The target was a cyclic nucleotide-binding domain-containing protein from Alphaproteobacteria, with the sequence: MADKETESWLKFDFFPAGTELIVQGRQAGGSFMVLKEGEVEVLRDGKFVSTIKQPGAIFGEMSVLLERPHSATVRAVTDVQLYVINDALAVLEAHPSWLLQIARLLAQRVNTTTAQLVALKSREAEEDDVLVLPTNVFSSWADPQI

The starting antibody Fv, numbered sequentially along each chain, was: VH: QVQLQESGPGLVKPSETLSLTCTVSGFSDDLYNYHWVRQAPGKGLEWLGVIINTGTTVYNTPFTSRLTISVDTSKNQFSLKLSSVTAADTAVYYCARGDDGALAHWGQGTLVTVSS VL: EIVLTQSPDFQSVTPKEKVTITCRASQSVKIFLHWYQQKPDQSPKLLIKHASELVSGIPSRFSGSGSGTDFTLTINSLEAEDAATYYCQQMKSAPFTFGQGTKLEIK

This is the structural model for those sequences.
């Protein structure tokens, strides 16, 4: 497995504020993205879910891993620079250490989401039956490196 | 390998609209940024604006009232319209595509002269 | 808007000599600074990206350095075909401004 093929997925590019980087319901093209610089927002069914500004945050990986359409829209709030990783399953299968890092980040997300869901259920009797995920769920991810 | 080619009229009258098209071989569904850059005779490069293949644009500040960049993915093209031109808009106009954060792919350029 | 100032505007140089061109940004552009070569009647050609990364196919006599606000393009052992105008450009934030250019001529 050549190091040059590995490095080709580390390219980044510029996308202006307002760009819909991922569109909910659209079939994934086999790519995911990593935030290098800037701020994005996540929307689901037209409603704001969260803002993400942590360098290294990953988007679109769930659709690649699950082979399903995107479940949310990710839109640039500011100008952004992103790594766009094309042919992502092949890249991840060729680099098990990166896949392990993604698995750990997903495990942290599940743990955080579960704790927050438990907190919301303890308040369920006080509010009408609307379950809302916390806005900071996506901010816990880190870029493995360049 | 992506290739870009500018096309459009080489002569435009003052106060009219300058209109150019960039045809891109291998126009892709992947997100890319596409740029217009111009160069007046004997002068340096001037960045005009960028369009994402999904339609989002940013224009250089002096041009925000006169410049429109658009994309037609079905024709593998993006276009420039510059309204109310004067002799100061005489330049070679280039289209370019971003790659890895820099402008790696350029068209050959087309000279547009604004003259009565 | 980020202003890029190149130095010198013009330089007449002898083949085989080392040439240094500088680019100063009015505010930090981190590493998002690129160098282009433009020969008469040709399109600009990307030489260096991200301040110091040599583009594939560009001769190794070209190199770049710097980060933040101060950047340098170096041509080690100048060749006749290197006579051209050189531009720096930042792509950290729009508008993606160019320097005014540096014209190199051969003595």
């Amino acid at each position: 497995m050549a190091d040059k093929e590995t490095e080709s997925w580390l390219k980044f590019d510029f996308f202006p504020a307002g760009t819909e980087l991922i569109v909910q319901g659209r079939q994934a093209g086999g790519s995911f993205m990593v935030l290098k610089e800037g701020e994005v927002e996540v929307l689901r069914d037209g409603k704001f879910v969260s803002t993400i500004k942590q360098p290294g945050a990953i988007f679109g990986e769930m659709s690649v891993l699950l082979e399903r359409p995107h479940s949310a829209t990710v839109r640039a709030v500011t100008d952004v620079q992103l790594y766009v990783i094309n042919d992502a399953l092949a890249v991840l299968e060729a680099h098990p250490s990166w896949l392990l890092q993604i698995a750990r980040l997903l495990a942290q997300r599940v743990n955080t989401t579960t704790a927050q869901l438990v907190a919301l259920k303890s308040r369920e009797a006080e509010e009408d039956d609307v379950l809302v995920l916390p806005t900071n769920v996506f901010s816990s991810w880190a870029d493995p490196q360049i | 390998q992506v290739q870009l080619q500018e096309s459009g009229p080489g002569l435009v009258k003052p106060s009219e609209t300058l209109s150019l098209t960039c045809t891109v071989s291998g126009f892709s569904d992947d997100l890319y940024n596409y740029h217009w850059v111009r160069q007046a005779p004997g002068k340096g490069l001037e960045w005009l604006g960028v369009i994402i293949n999904t339609g989002t644009t940013v224009y250089n500040t002096p041009f925000t009232s006169r410049l429109t960049i658009s994309v037609d993915t079905s024709k593998n093209q993006f276009s420039l319209k510059l309204s109310s031109v004067t002799a100061a808009d005489t330049a070679v106009y280039y289209c370019a595509r971003g790659d890895d954060g820099a402008l790696a792919h350029w068209g050959q350029g087309t000279l547009v002269t604004v003259s009565s | 808007e980020i202003v890029l100032t190149q130095s010198p505007d013009f330089q007449s140089v002898t083949p085989k000599e080392k040439v240094t061109i500088t680019c100063r940004a009015s505010q930090s552009v981190k590493i998002f600074l690129h160098w282009y070569q433009q020969k008469p009647d040709q399109s600009p050609k990307l030489l260096i990206k991200h301040a110091s990364e040599l583009v594939s196919g560009i001769p190794s006599r070209f190199s770049g350095s710097g980060s933040g606000t101060d950047f340098t393009l170096t041509i080690n052992s100048l060749e006749a075909e290197d006579a051209a105008t050189y531009y720096c450009q930042q792509m950290k934030s729009a508008p993606f401004t160019f320097g005014q250019g540096t014209k190199l001529e051969i003595k």

All structures and binding outcomes described here were computed, and none was measured.

The first mutant combined heavy N33F and light K30N. Heavy N33, in CDR-H1, had hydrogen-bonded to target D13 and the backbone of target F14, while light K30, in CDR-L1, had formed a salt bridge with target E37. In the presence of these swaps, predicted binding appeared greatly diminished. No reliable complex emerged. Both swaps removed polar pairings, and either could have been responsible.

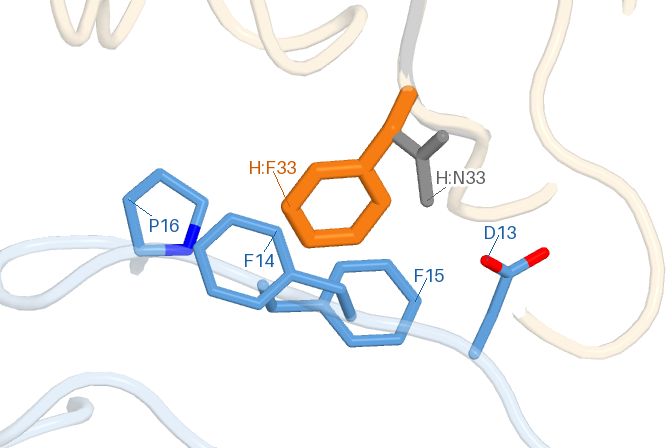
Heavy N33F is overlaid on the earlier pose near target D13, F14, F15 and P16, with the old side chain gray, the new one orange and the target's residues blue. In every panel, a dashed line is a polar contact in that particular model; only those that persist from model to model count as bonds in the text.

Heavy D30L was paired with heavy G98Y. D30 had rested against target N86, and G98, in CDR-H3, had grazed target D13. Given both swaps, the binder was expected to bind far worse. Its placement was uncertain, though tyrosine may have needed more room than the glycine site offered.

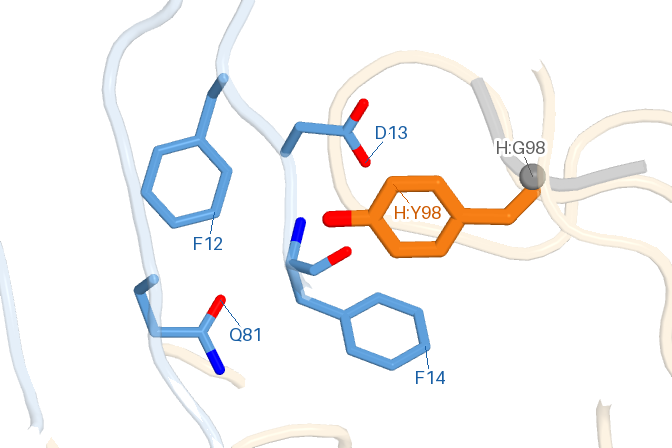
Heavy G98Y is shown with target F12, D13, F14 and Q81.

Heavy N33T changed only the asparagine bonded to target D13 and F14. Compared with the current lead, still the starting design, this mutant showed a large loss of predicted affinity. Its contacts were unresolved, but threonine, although polar, probably could not reproduce the reach and bonding geometry of the amide.

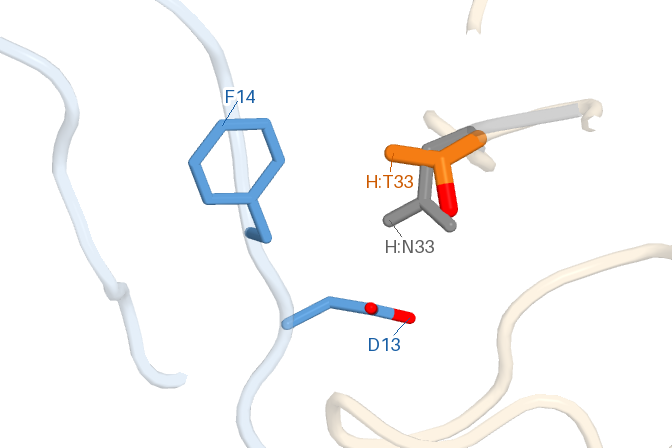
Heavy N33T is overlaid on the earlier pose beside target D13 and F14.

The next mutant carried heavy D100I and light F32Y. Heavy D100 had lain against target K11 and hydrogen-bonded to the target F12 backbone, while light F32 had contacted target F12, K36 and Q81. With these swaps present, modelled binding appeared diminished. No dependable structure separated their effects, although an isoleucine side chain could neither keep that hydrogen bond nor complement the lysine's charge.

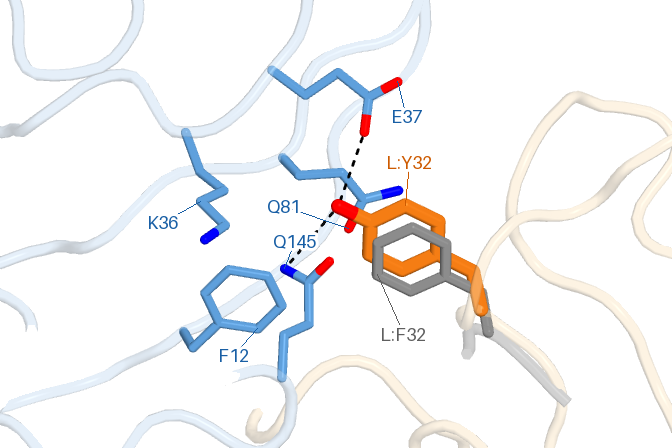
Light F32Y is shown among target F12, K36, E37 and Q81.

Heavy G98R replaced the glycine at the edge of target D13. With this swap, the binder was predicted to bind far worse. It had no well-defined bound position. Arginine might have paired with the aspartate, so the result suggested that its bulk outweighed any attraction.

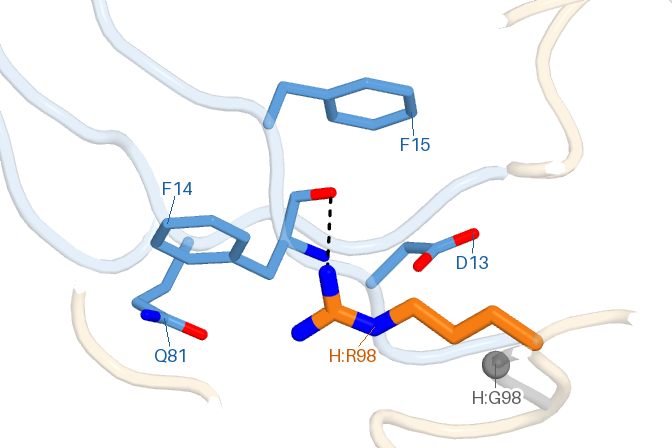
Heavy G98R is shown with target D13, F14, F15 and Q81.

Heavy I52L altered a CDR-H2 residue that had nestled against target F15, P16 and T19. Relative to the current lead, the mutant showed a steep fall in computed affinity. No trustworthy contacts were obtained. Because leucine matches isoleucine in size and nonpolar character, the shifted branch point was the likely cause.

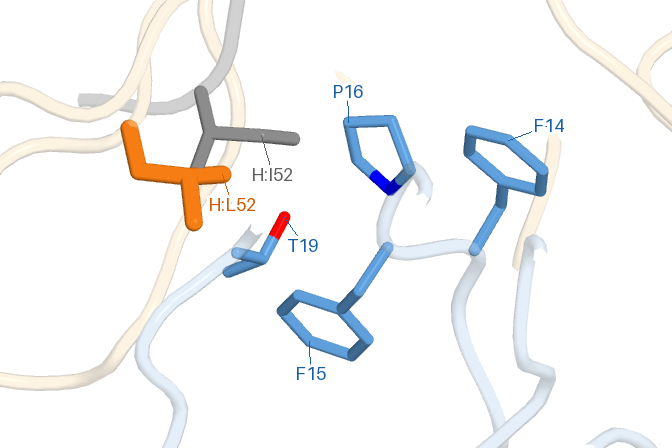
Heavy I52L is shown beside target F14, F15, P16 and T19.

Heavy T54D was combined with heavy D100I. T54, in CDR-H2, had only brushed target T19, whereas D100 had engaged target K11 and F12. In the presence of both, predicted binding appeared sharply reduced. The binding geometry remained uncertain. D100I had now featured in two weaker mutants, which cast suspicion on it without isolating it.

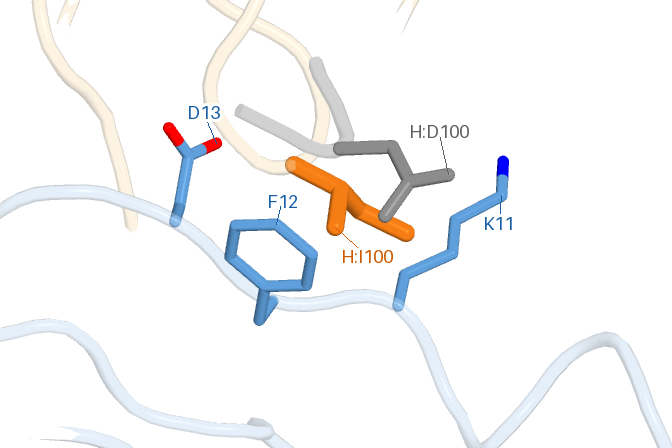
Heavy D100I is overlaid on the earlier pose near target K11, F12 and D13.

Heavy G101Y and light H50A changed two neighbours of target F12. Heavy G101 had bonded to it backbone to backbone, and light H50, in CDR-L2, had leaned against it. Given this pair, the binder was expected to bind much more weakly. It could not be placed reliably. Crowding by tyrosine and loss of the histidine ring were both plausible causes.

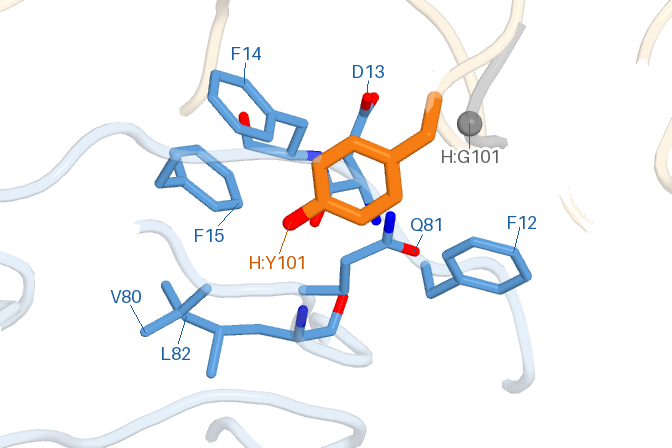
Heavy G101Y is overlaid on the earlier pose among target residues including F12, D13, F14 and Q81.

Heavy I52W put a large aromatic side chain where isoleucine had met target F15, P16 and T19. Against the current lead, it showed a large loss of modelled affinity. No convincing complex was found, and the indole was probably too big for this site.

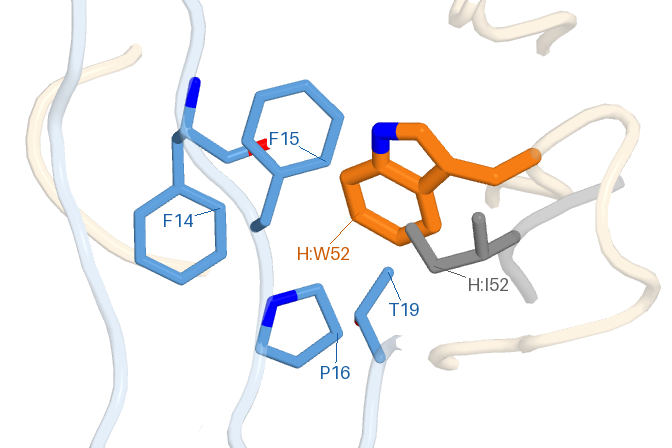
Heavy I52W is shown with target F14, F15, P16 and T19.

Heavy G98S added a small polar side chain to the position skirting target D13. With serine present, predicted binding appeared essentially unaffected, and the swap was not kept. Serine hydrogen-bonded to target D13, perhaps gaining only enough to repay the cost of displacing water. Unlike arginine, it evidently fitted.

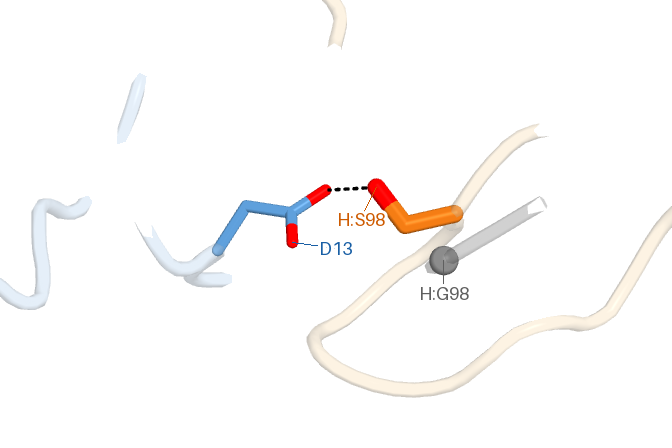
Heavy G98S is shown beside target D13.

Light K92N replaced a CDR-L3 lysine that had formed a salt bridge with target E37. Given asparagine there, the binder was predicted to bind worse. The new contacts were uncertain, but a shorter, neutral side chain presumably gave up the attraction to the glutamate.

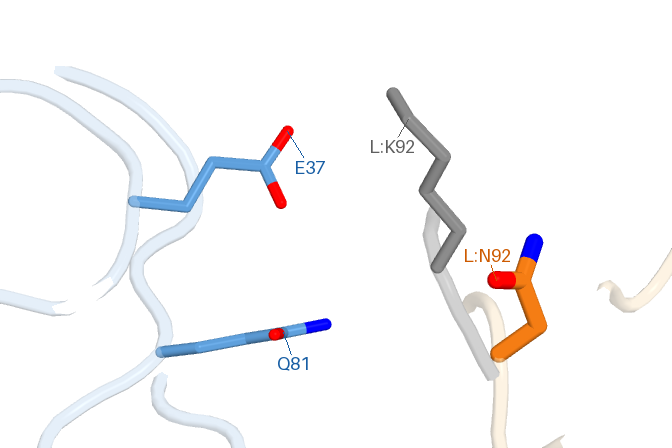
Light K92N is shown with target E37 and Q81.

Heavy N33R and heavy G98D introduced opposite charges where asparagine had bonded to target D13 and F14 and glycine had lightly touched target D13. In comparison with the current lead, computed affinity dropped greatly. No credible arrangement emerged. Arginine may have been too long, and the new aspartate may have repelled target D13.

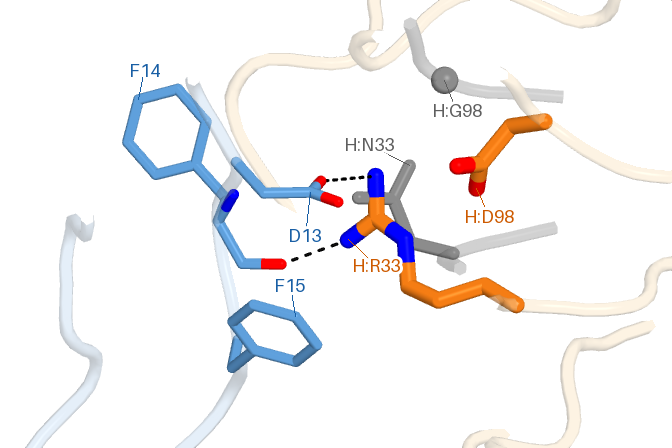
Heavy N33R and G98D are shown with target D13, F14 and F15.

Heavy I52V trimmed one carbon from the side chain facing target F15, P16 and T19. In its presence, predicted binding appeared enhanced, and this mutant became the current lead. Valine retained contact with target F15 and P16. No added contact explained the gain, but the leucine and tryptophan results suggested a tight site suited to a compact, beta-branched residue.

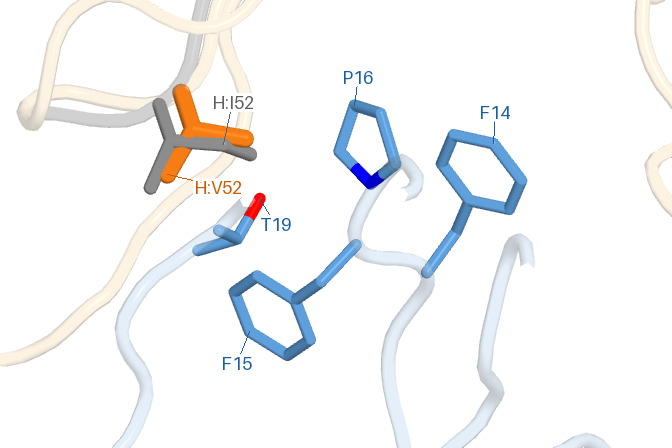
Heavy I52V is shown beside target F14, F15, P16 and T19.

On this new background, heavy L31Y replaced a CDR-H1 leucine that had sat against target F15, L21 and M33. Given tyrosine, the binder was expected to bind worse. The ring kept target F15 and M33 and reached target S31 and V84, but left target L21. Light K30 gained close contact with target E37, and the light A94 backbone bonded to target D79, while heavy N33 lost its bond to the target F14 backbone. The larger residue may have shifted the binder, trading useful contacts for poorer ones.

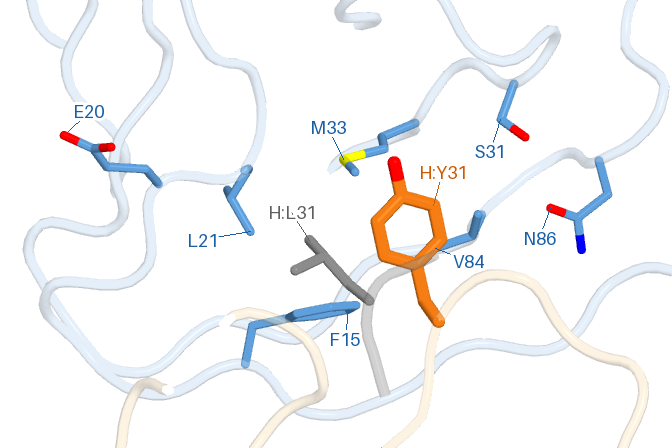
Heavy L31Y is shown among target F15, L21, S31, M33 and V84.

Light F32Y was next paired with light A94L. F32 had touched target F12, K36 and Q81, whereas A94, in CDR-L3, had no consistent partner. Compared with the current lead, the mutant showed a gain in predicted affinity, and both swaps were carried forward. Tyrosine lay against target F12, E37 and Q81 and hydrogen-bonded to target K36, E37 and Q81, while leucine reached target F14 and P16. The hydroxyl, the added nonpolar contact or both may have helped. The earlier loss with light F32Y now seemed more likely due to heavy D100I.

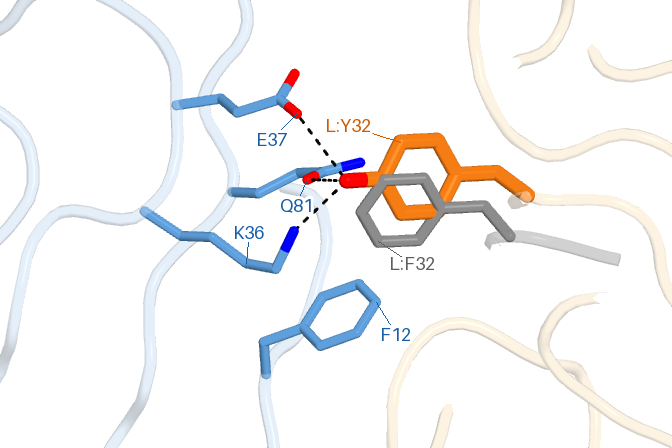
Light F32Y is shown with target F12, K36, E37 and Q81.

Heavy G101M replaced the CDR-H3 glycine whose backbone bonded to target F12 and D13 in the current lead. With methionine present, modelled binding appeared diminished. The new residue touched target F12, D13, F14 and Q81, but both backbone bonds disappeared. Heavy L31 and Y32 gained contacts with target K11, while heavy D99 lost its salt bridge to it, heavy D30 left target N86, and heavy L31 left target M33. Making room for a side chain probably displaced the loop.

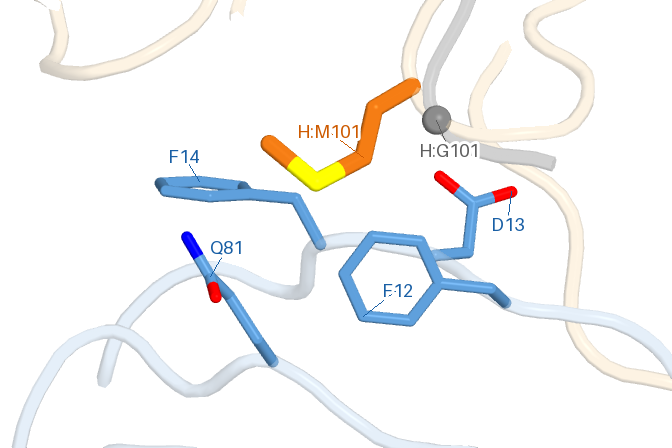
Heavy G101M is shown with target F12, D13, F14 and Q81.

The best design overall carried heavy I52V, light F32Y and light A94L, and was predicted to bind far better than the start, with a confidently modelled interface: VH: QVQLQESGPGLVKPSETLSLTCTVSGFSDDLYNYHWVRQAPGKGLEWLGVIVNTGTTVYNTPFTSRLTISVDTSKNQFSLKLSSVTAADTAVYYCARGDDGALAHWGQGTLVTVSS VL: EIVLTQSPDFQSVTPKEKVTITCRASQSVKIYLHWYQQKPDQSPKLLIKHASELVSGIPSRFSGSGSGTDFTLTINSLEAEDAATYYCQQMKSLPFTFGQGTKLEIK

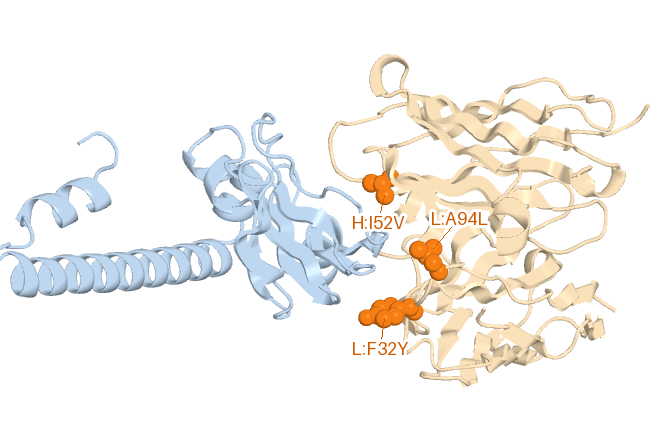
The whole final complex is shown with the target pale blue, the binder pale orange and the side chains that differ from the start as orange spheres.

Taken together, the predictions favored a close polar fit along the target strand from K11 to F14. Heavy D99 paired with target K11, heavy D100 and G101 bonded to the target F12 backbone, and heavy N33 bonded to that of target F14. The results argued for retaining these residues and keeping heavy position 98 as small as glycine or serine.

Around target F15 and P16, the predictions favored nonpolar side chains of particular shapes, with leucine at heavy 31 and valine at heavy 52. On the light chain, they favored the combination of leucine at 94, against target F14 and P16, and tyrosine at 32, bonding to target K36, E37 and Q81. Lysines near target E37 also seemed worth keeping, although only light K30 retained its salt bridge in the final model. The swaps to avoid were those that put bulk into heavy 98 or 101, replaced heavy N33, rebranched or enlarged heavy 52, put tyrosine at heavy 31, or neutralized light K92.